The target is a DUF6290 family protein from Leuconostoc, or possibly one domain of it. The binder, a nanobody, meets it at a site of strands and loops bordered by a helix.

Target sequence: MTKTLHVRLSDDDYEQIKIYAEFDHMSLSDYVRKTALHQNLDTNLYERIIYHTTTIASFDIFTVKEALAGEWETFSRAQKVTIGKRFAKQITDNNKRGLDKIVFVTTPKNKPQRYQFIG

Starting nanobody: QVQLQESGGGLVQAGGSLRLSCAASGRTFNIELMAWFRQTPGKEREFVAAINWIQDVTLYADSVKGRLTISRGNAKNTVSLQMNVLKPDDTAVYYCAALDDDDDDATNYWGQGTQVTVSS

Co-folded model of the target and the binder:
Amino acid sequence: MTKTLHVRLSDDDYEQIKIYAEFDHMSLSDYVRKTALHQNLDTNLYERIIYHTTTIASFDIFTVKEALAGEWETFSRAQKVTIGKRFAKQITDNNKRGLDKIVFVTTPKNKPQRYQFIG
Amino acid sequence: QVQLQESGGGLVQAGGSLRLSCAASGRTFNIELMAWFRQTPGKEREFVAAINWIQDVTLYADSVKGRLTISRGNAKNTVSLQMNVLKPDDTAVYYCAALDDDDDDATNYWGQGTQVTVSS
């Protein structure tokens, strides 16, 4: 049994959601549904962080919070922890393969993990 | 505070080789990563290669894989870039960059650059 939800969006919000859905190779409807159900944070998180960092300069240092500025405060505490851990794991895996332009920066205890964009 | 000195640039025939070197001097806390970038006039600075001593990781731009090799130099806080099978497209100013990591700060330093010219 299928129900339909109608939502009004600003032009700016519509375009941003469209960009996110395209990065995940999803329809707008699928993207909105999975995001509302917290089901796609893992599948497109890397690409969203990479997308937001494409405007920073080479060699810049950043955190996940900075890369997701504007939407970071919409996440729960548990989501923030999950996002940070999963991004770190993806960077670790990519670095073992030599395929990534983002590397870890040694980070003091009790501070958010820092990364350096070298691409 | 930290100074980076590149050396080894010059003119070379296509197919030839060069070895660039970069040394960090001055007051350093912990040079964690050193990298090479390059820039041609009218274009943005392009990543070439990086080495991180702490993470034991080397990274390369796709355009240089298999031809250029970044490695630790003989002296502390020194990096080398072995450049083989050089092409005219490799002509650029090559910049050394370093991340010096302090407790609460991480600071990037850049060298003045060394010209590499590959003639056909």

All structures and binding outcomes here are computed predictions, not measurements. Numbering runs sequentially along each chain, without an antibody scheme. Every mutation is in the binder and is made on the incumbent, the best design so far.

At the start, binder Leu33, Ala35, Phe37, Ala97, Asn108 and Trp110 surround target Phe59. Binder Glu32 hydrogen-bonds to target Thr106, and acidic CDR3 residues pair with target Lys111 and Arg114.

## Mutant 1

Binder Asn52, in CDR2, grazes target Phe104. Tighter or looser binding after p.Asn52Gly?

Looser, by prediction, and the incumbent stays. No reliable pose emerges. So faint a contact explains little, though glycine may leave the loop too flexible.

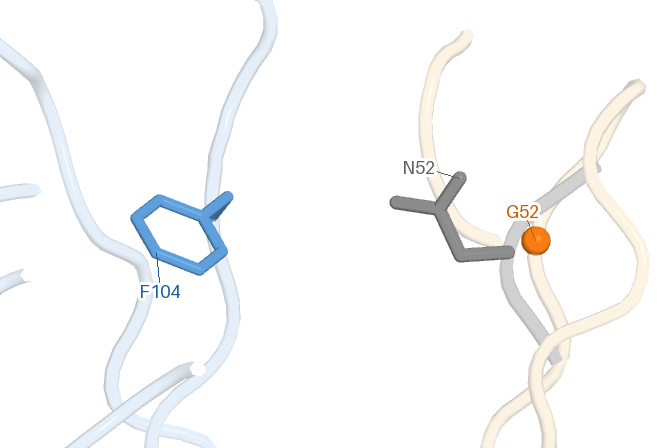
The p.Asn52Gly mutant overlaid on the earlier pose near target Phe104, with the old side chain gray, the new residue orange and the target blue. These views use one predicted model apiece and draw its polar contacts as dashes; the text goes by what most predictions agree on, which may be fewer bonds.

## Mutant 2

Binder Leu33 rests on target Phe59, Ile54 brushes target Thr106, and Ala106 skims target Ile61 and Arg114. Do p.Leu33Phe, p.Ile54Phe and p.Ala106Val bring about stronger binding?

No, predicted binding weakens, and the incumbent stands. The mutant cannot be placed confidently. All three side chains grow, so crowding is plausible, but none can be singled out.

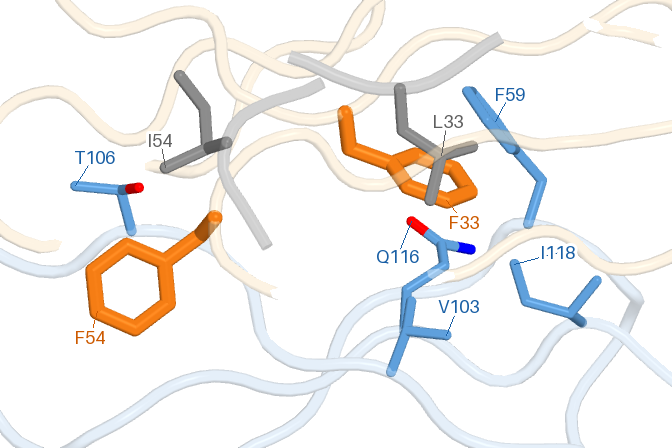
Mutations p.Leu33Phe and p.Ile54Phe near target Phe59, Val103 and Thr106.

## Mutant 3

Binder Leu59, in CDR2, lies against target Asp100 and Ile118, while Asp101, in CDR3, forms a salt bridge with target Arg114. Might p.Leu59Phe with p.Asp101Val be expected to bind more poorly?

No, it should bind far better, and both mutations carry forward. The new ring packs on target Val103 and Ile118, while the valine only grazes target Val105, Thr106 and Arg114. Better hydrophobic packing may outweigh the lost salt bridge, though the mutations share the credit.

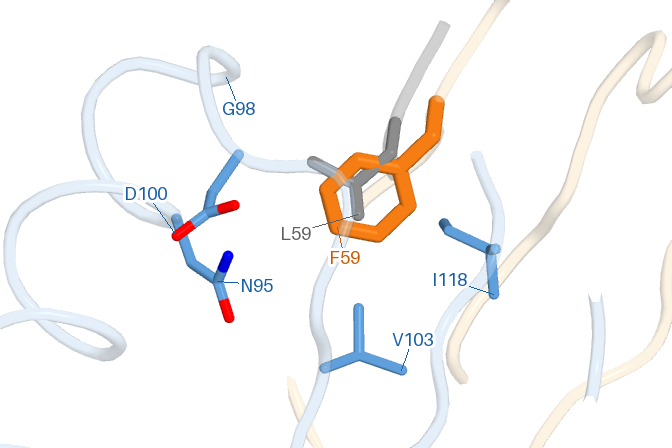
Mutation p.Leu59Phe beside target Asp100, Val103 and Ile118.

## Mutant 4

Binder Asn52 and Asp100 have no lasting contacts, and Asp104 makes a backbone hydrogen bond with target Arg114. How do p.Asn52His, p.Asp100Gln and p.Asp104Glu rate together?

Beneficial, the prediction says, and this becomes the incumbent. The histidine and glutamine find no steady partner, and the glutamate barely reaches target Arg114, so the contacts do not explain the gain.

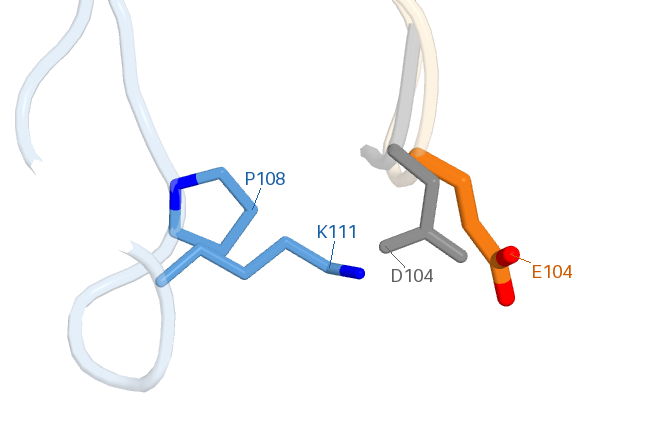
Mutation p.Asp104Glu near target Pro108 and Lys111.

## Mutant 5

Binder Glu32, in CDR1, hydrogen-bonds to the side chain and backbone of target Thr106, against which binder Val101 also packs. Do p.Glu32Tyr and p.Val101Gln tend to improve or spoil binding?

They are predicted to spoil it badly and are dropped. No dependable pose remains. Tyrosine probably cannot reproduce the carboxylate's hydrogen bonds, and glutamine makes a nonpolar contact polar; either could matter.

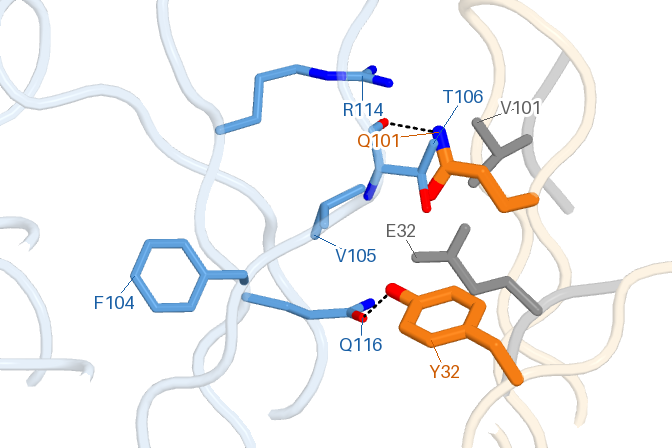
Mutations p.Glu32Tyr and p.Val101Gln around target Val105, Thr106 and Arg114.

## Mutant 6

Binder Leu33 and Ala35 both touch target Phe59, and Asp102 brushes target Arg114. Tighter or looser after p.Leu33His, p.Ala35Ile and p.Asp102Gln?

Far looser in the model, so none is kept. The histidine hydrogen-bonds to target Gln116, the isoleucine touches target Phe59 and Ile118, and the glutamine has no steady partner. Despite gains elsewhere, binder positions 33, 97 and 108 stop packing on target Phe59, suggesting a disrupted pocket.

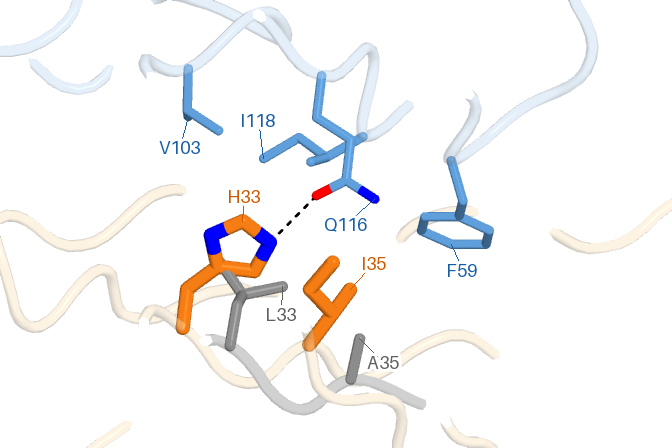
Mutations p.Leu33His and p.Ala35Ile near target Phe59, Gln116 and Ile118.

## Mutant 7

Binder Ala35 presses its methyl group against target Phe59. Does p.Ala35Val alone strengthen binding?

No, computed binding weakens, and alanine stays. Valine still touches that ring, and binder Phe59 gains target Asn95. No lost contact explains the result, but the pocket may lack room for a branched side chain.

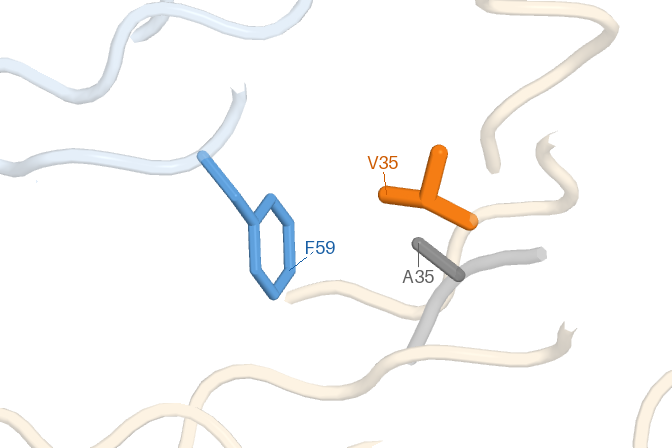
Mutation p.Ala35Val beside target Phe59.

## Mutant 8

Binder Leu33 contacts target Phe59, Leu99 lies on target Val105 and Gln116, and Asp105 skims target Arg114. Might p.Leu33Trp, p.Leu99Trp and p.Asp105Leu bind more poorly?

Yes, much poorer binding is expected, and the incumbent holds. No convincing pose forms. Two tryptophans may overfill spaces that leucines already occupy, though the lost charge could also contribute.

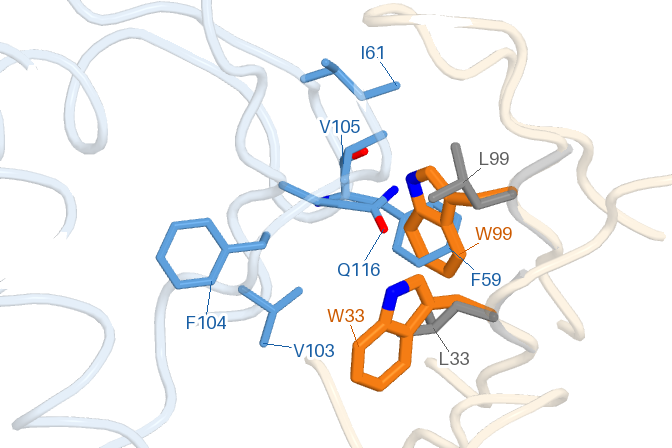
Mutations p.Leu99Trp and p.Leu33Trp overlaid on the earlier pose near target Phe59, Val105 and Gln116.

## Mutant 9

Binder Asp103 and Asp105 lightly touch target Pro108 and Arg114, respectively. Binder Asn108 packs on target Phe59 and hydrogen-bonds to its backbone and to target Gln116. How do p.Asp103Asn, p.Asp105Gly and p.Asn108Tyr rate?

Very harmful, by prediction, and all are discarded. The pose becomes uncertain. Losing the asparagine's hydrogen bonds is a plausible cause, as is removing negative charge near a basic patch.

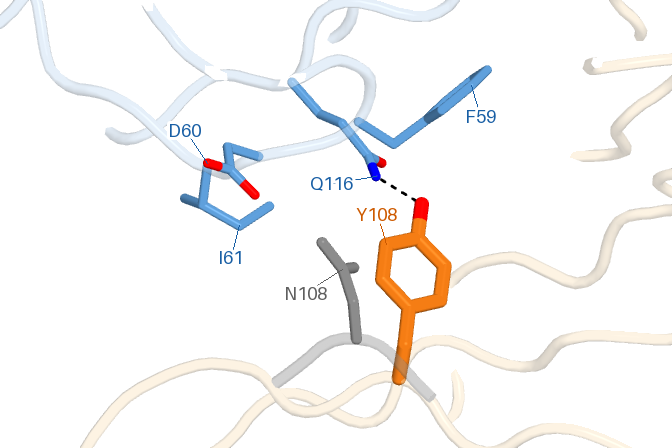
Mutation p.Asn108Tyr near target Phe59, Asp60 and Gln116.

## Mutant 10

Binder Gln55, in CDR2, has no consistent partner. Does p.Gln55Leu tend to improve or spoil binding?

It improves predicted binding and joins the incumbent. Leucine packs on target Asn95, in the helix, while binder Phe59 trades target Asp100 for Asn95 and Gly98. The nonpolar side chain probably helps seat CDR2 against this edge of the site.

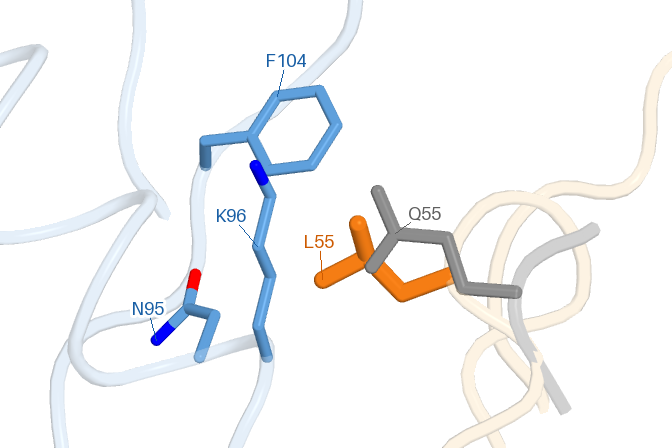
Mutation p.Gln55Leu near target Asn95, Lys96 and Phe104, with the old binder overlaid on the new pose.

## Mutant 11

Binder Phe59 nestles among target Asn95, Gly98, Leu99, Val103 and Ile118. Binder Glu104 now forms a salt bridge with target Lys111, and Ala106 brushes target Ile61, Val105 and Arg114. Tighter or looser after p.Phe59Leu, p.Glu104Asp and p.Ala106Pro?

Looser, as modelled, so the incumbent remains. Aspartate keeps the salt bridge and adds target Pro108 and Arg114, and proline packs on target Ile61 and Arg114. Leucine retains only target Gly98 and Ile118, making it the likeliest cause.

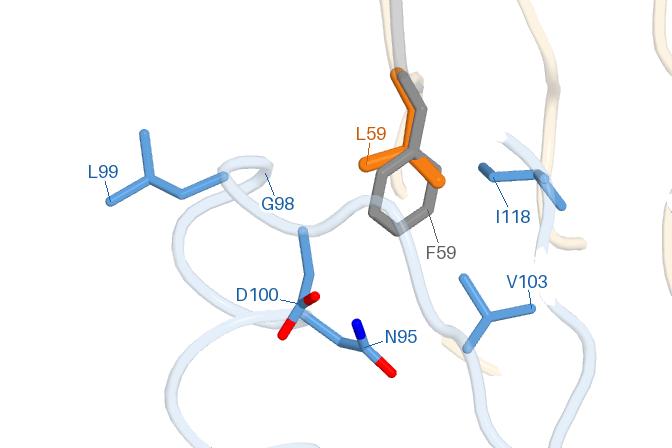
Mutation p.Phe59Leu among target Asn95, Gly98, Leu99, Val103 and Ile118.

## Mutant 12

Binder Leu55 leans on target Asn95, and Asp103 grazes target Pro108. Do p.Leu55Val and p.Asp103Met bring stronger binding?

No, binding is predicted to weaken, and neither is kept. Methionine still only grazes the proline, while valine loses the helix contact, perhaps because it is too short.

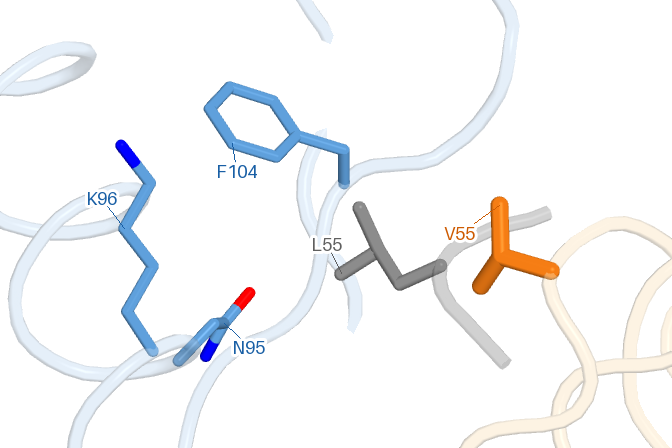
Mutation p.Leu55Val near target Asn95, Lys96 and Phe104.

## Mutant 13

Binder Phe59 spans the patch from target Asn95 to Ile118, and Asp105 brushes target Arg114. Might p.Phe59Ile with p.Asp105Ser bind more poorly?

Yes, poorer binding is expected, leaving the incumbent in place. Serine keeps the faint contact, but isoleucine holds only target Ile118. Binder Leu55 shifts from target Asn95 to Val103, and binder Val101 gains target Val105. Reduced coverage at position 59 is the probable cost.

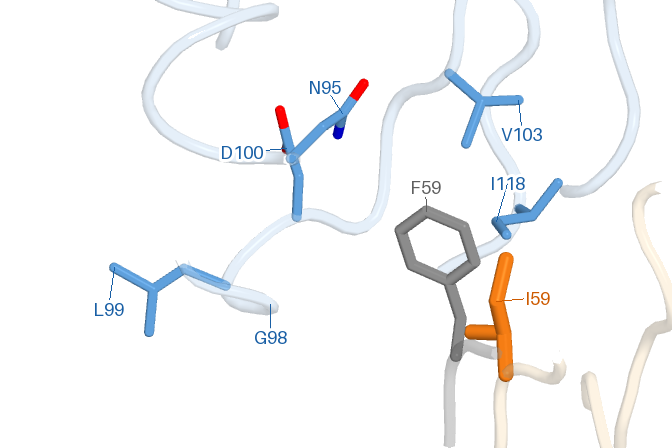
Mutation p.Phe59Ile among target Asn95, Gly98, Leu99, Val103 and Ile118.

## Mutant 14

Binder Phe59 still covers target Asn95, Gly98, Leu99, Val103 and Ile118. How does p.Phe59Leu rate by itself?

Harmful, according to the prediction, so phenylalanine stays. Leucine again gives up target Asn95, Leu99 and Val103. This isolates the position and suggests that being hydrophobic is not enough: the ring's breadth matters.

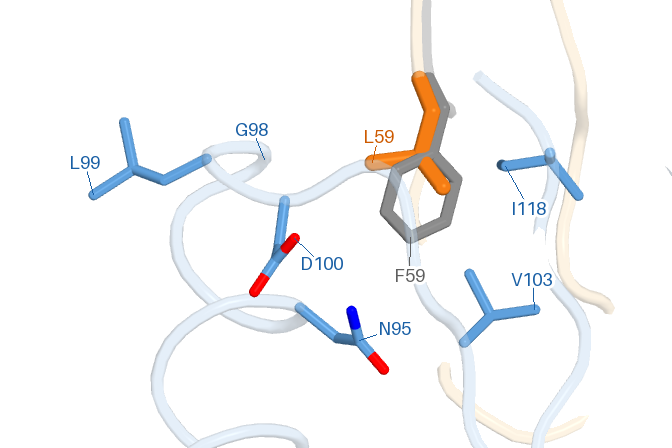
The lone p.Phe59Leu mutation near target Asn95, Gly98, Leu99, Val103 and Ile118.

## Mutant 15

Binder Thr28 and Phe29, in CDR1, make no steady contact, while Glu104 pairs with target Lys111. Do p.Thr28Ala, p.Phe29Ser and p.Glu104Asp improve or spoil binding?

Seemingly neither: predicted binding is similar, and the incumbent is retained. The CDR1 positions remain disengaged. Aspartate keeps the salt bridge and makes a backbone hydrogen bond with target Arg114, so either acid appears to serve.

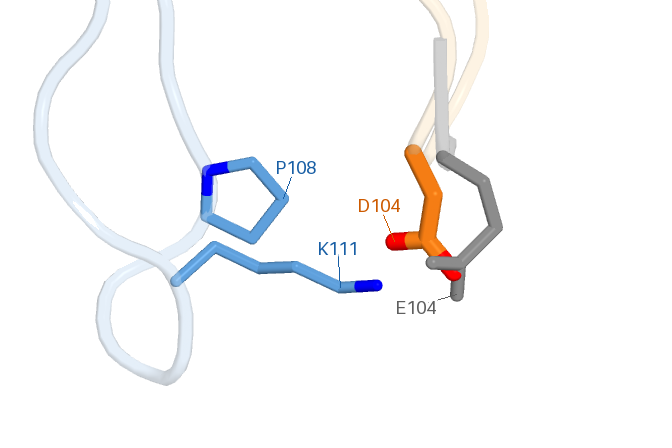
Mutation p.Glu104Asp near target Pro108 and Lys111.

## Mutant 16

Binder Ala35 touches target Phe59, and Leu55 touches target Asn95. Tighter or looser after p.Ala35Gly and p.Leu55Gln?

Much looser, by prediction, and both are rejected. Glycine loses the ring, glutamine merely skims target Asn95, Val103 and Phe104, and binder Phe59 lets go of target Gly98. Undoing the earlier leucine gain probably hurts, and a gap left by glycine may add to it.

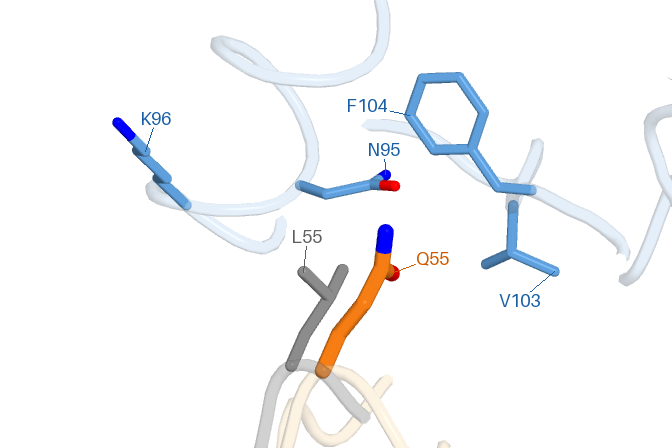
Mutation p.Leu55Gln near target Asn95, Val103 and Phe104.

## Mutant 17

Binder Phe59 fills the patch beside the helix, Ala97 contacts target Phe59, and Leu99 rests on target Val105 and Gln116. Do p.Phe59Trp, p.Ala97Ile and p.Leu99Phe strengthen binding?

No, modelled binding weakens sharply, and the incumbent stays. The new phenylalanine adds target Ile61, but tryptophan keeps only target Val103 and Ile118. Binder Ile97 and Trp110 lose target Phe59, Leu55 loses the helix, and His52 loses a hydrogen bond to the backbone of target Phe104. The combined bulk probably pries the surfaces apart.

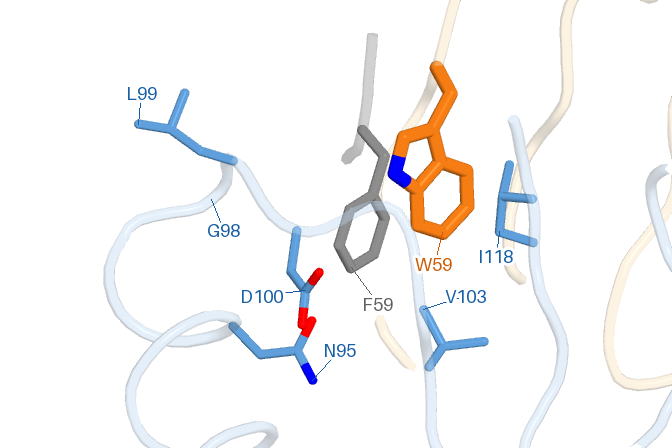
Mutation p.Phe59Trp near target Asn95, Gly98, Val103 and Ile118.

## Mutant 18

Binder Trp53 has no stable partner, Ile54 brushes target Thr106, and Asp103 brushes target Pro108. Might p.Trp53Tyr, p.Ile54Val and p.Asp103Gly bind more poorly?

No, the mutant should bind better, and it becomes the incumbent. The CDR2 positions contact no more than before. Glycine makes a backbone hydrogen bond with target Arg114, and binder Glu104 now packs on target Lys111. Added flexibility may let CDR3 settle, though glycine is not tested alone.

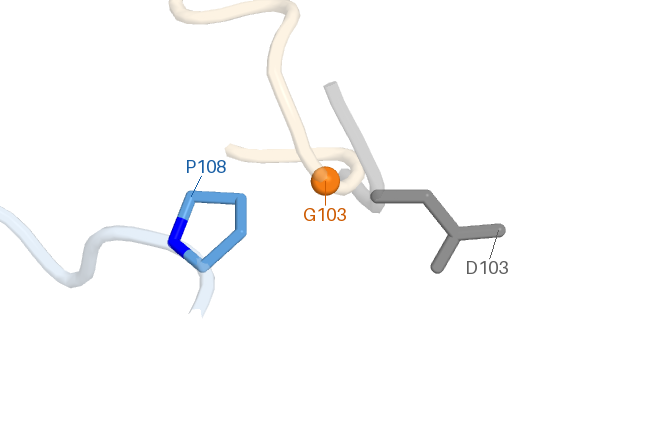
Mutation p.Asp103Gly near target Pro108.

## Mutant 19

Binder Asn108 packs on target Phe59 and hydrogen-bonds to its backbone and to target Gln116. How does p.Asn108Tyr rate alone?

Harmful, the model indicates, so asparagine stays. Tyrosine keeps the packing but exchanges those hydrogen bonds for a bond to target Asp60. The compact amide seems better shaped to bridge these strands.

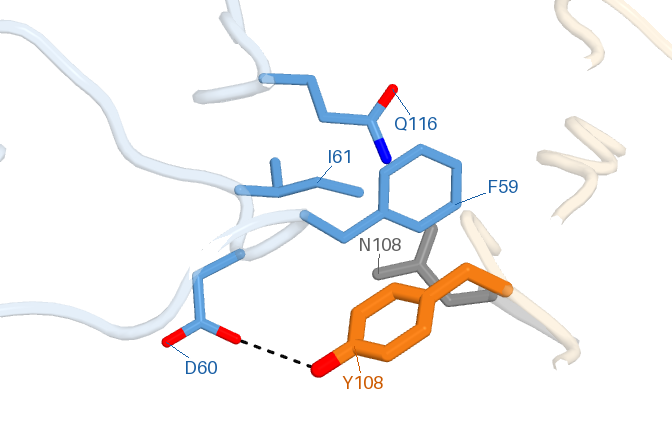
Mutation p.Asn108Tyr beside target Phe59, Asp60, Ile61 and Gln116.

## What the target wants

The best design is mutant 18, predicted to bind far better than the start, with a confidently modelled interface.

Final nanobody: QVQLQESGGGLVQAGGSLRLSCAASGRTFNIELMAWFRQTPGKEREFVAAIHYVLDVTFYADSVKGRLTISRGNAKNTVSLQMNVLKPDDTAVYYCAALQVDGEDATNYWGQGTQVTVSS

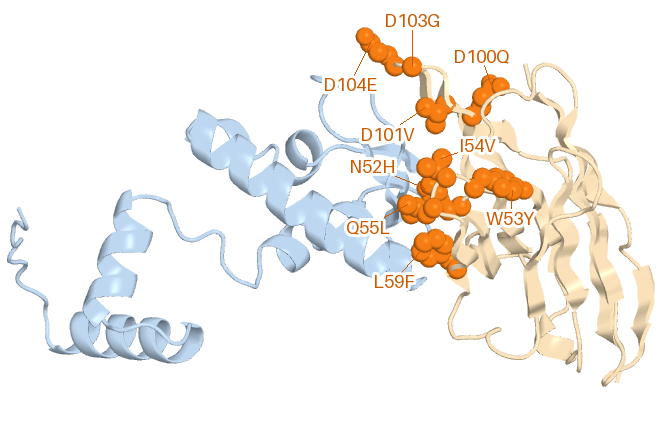
The whole final complex, with the target pale blue, the binder pale orange and side chains that differ from the start as orange spheres.

The predictions favor a snug pocket for target Phe59, lined by binder Leu33, Ala35, Phe37, Ala97, Asn108 and Trp110. Beside the helix, they favor phenylalanine at binder position 59, reaching target Val103 and Ile118, and leucine at 55, against target Asn95. Binder Leu99 and Val101 supply modest nonpolar contacts with target Val105 and Thr106.

The favored designs also hold polar anchors: binder Glu32 to target Thr106, His52 to the backbone of target Phe104, and Asn108 to target Gln116 and the Phe59 backbone. Either acid at binder position 104 can pair with target Lys111, while the backbone around Gly103 meets target Arg114.

The predictions disfavor valine at binder position 35, leucine at 59, glutamine at 55 and tyrosine at 108. Mutants with bulkier residues at 33, 97 or 99 also fare poorly, although those mutations always come with others.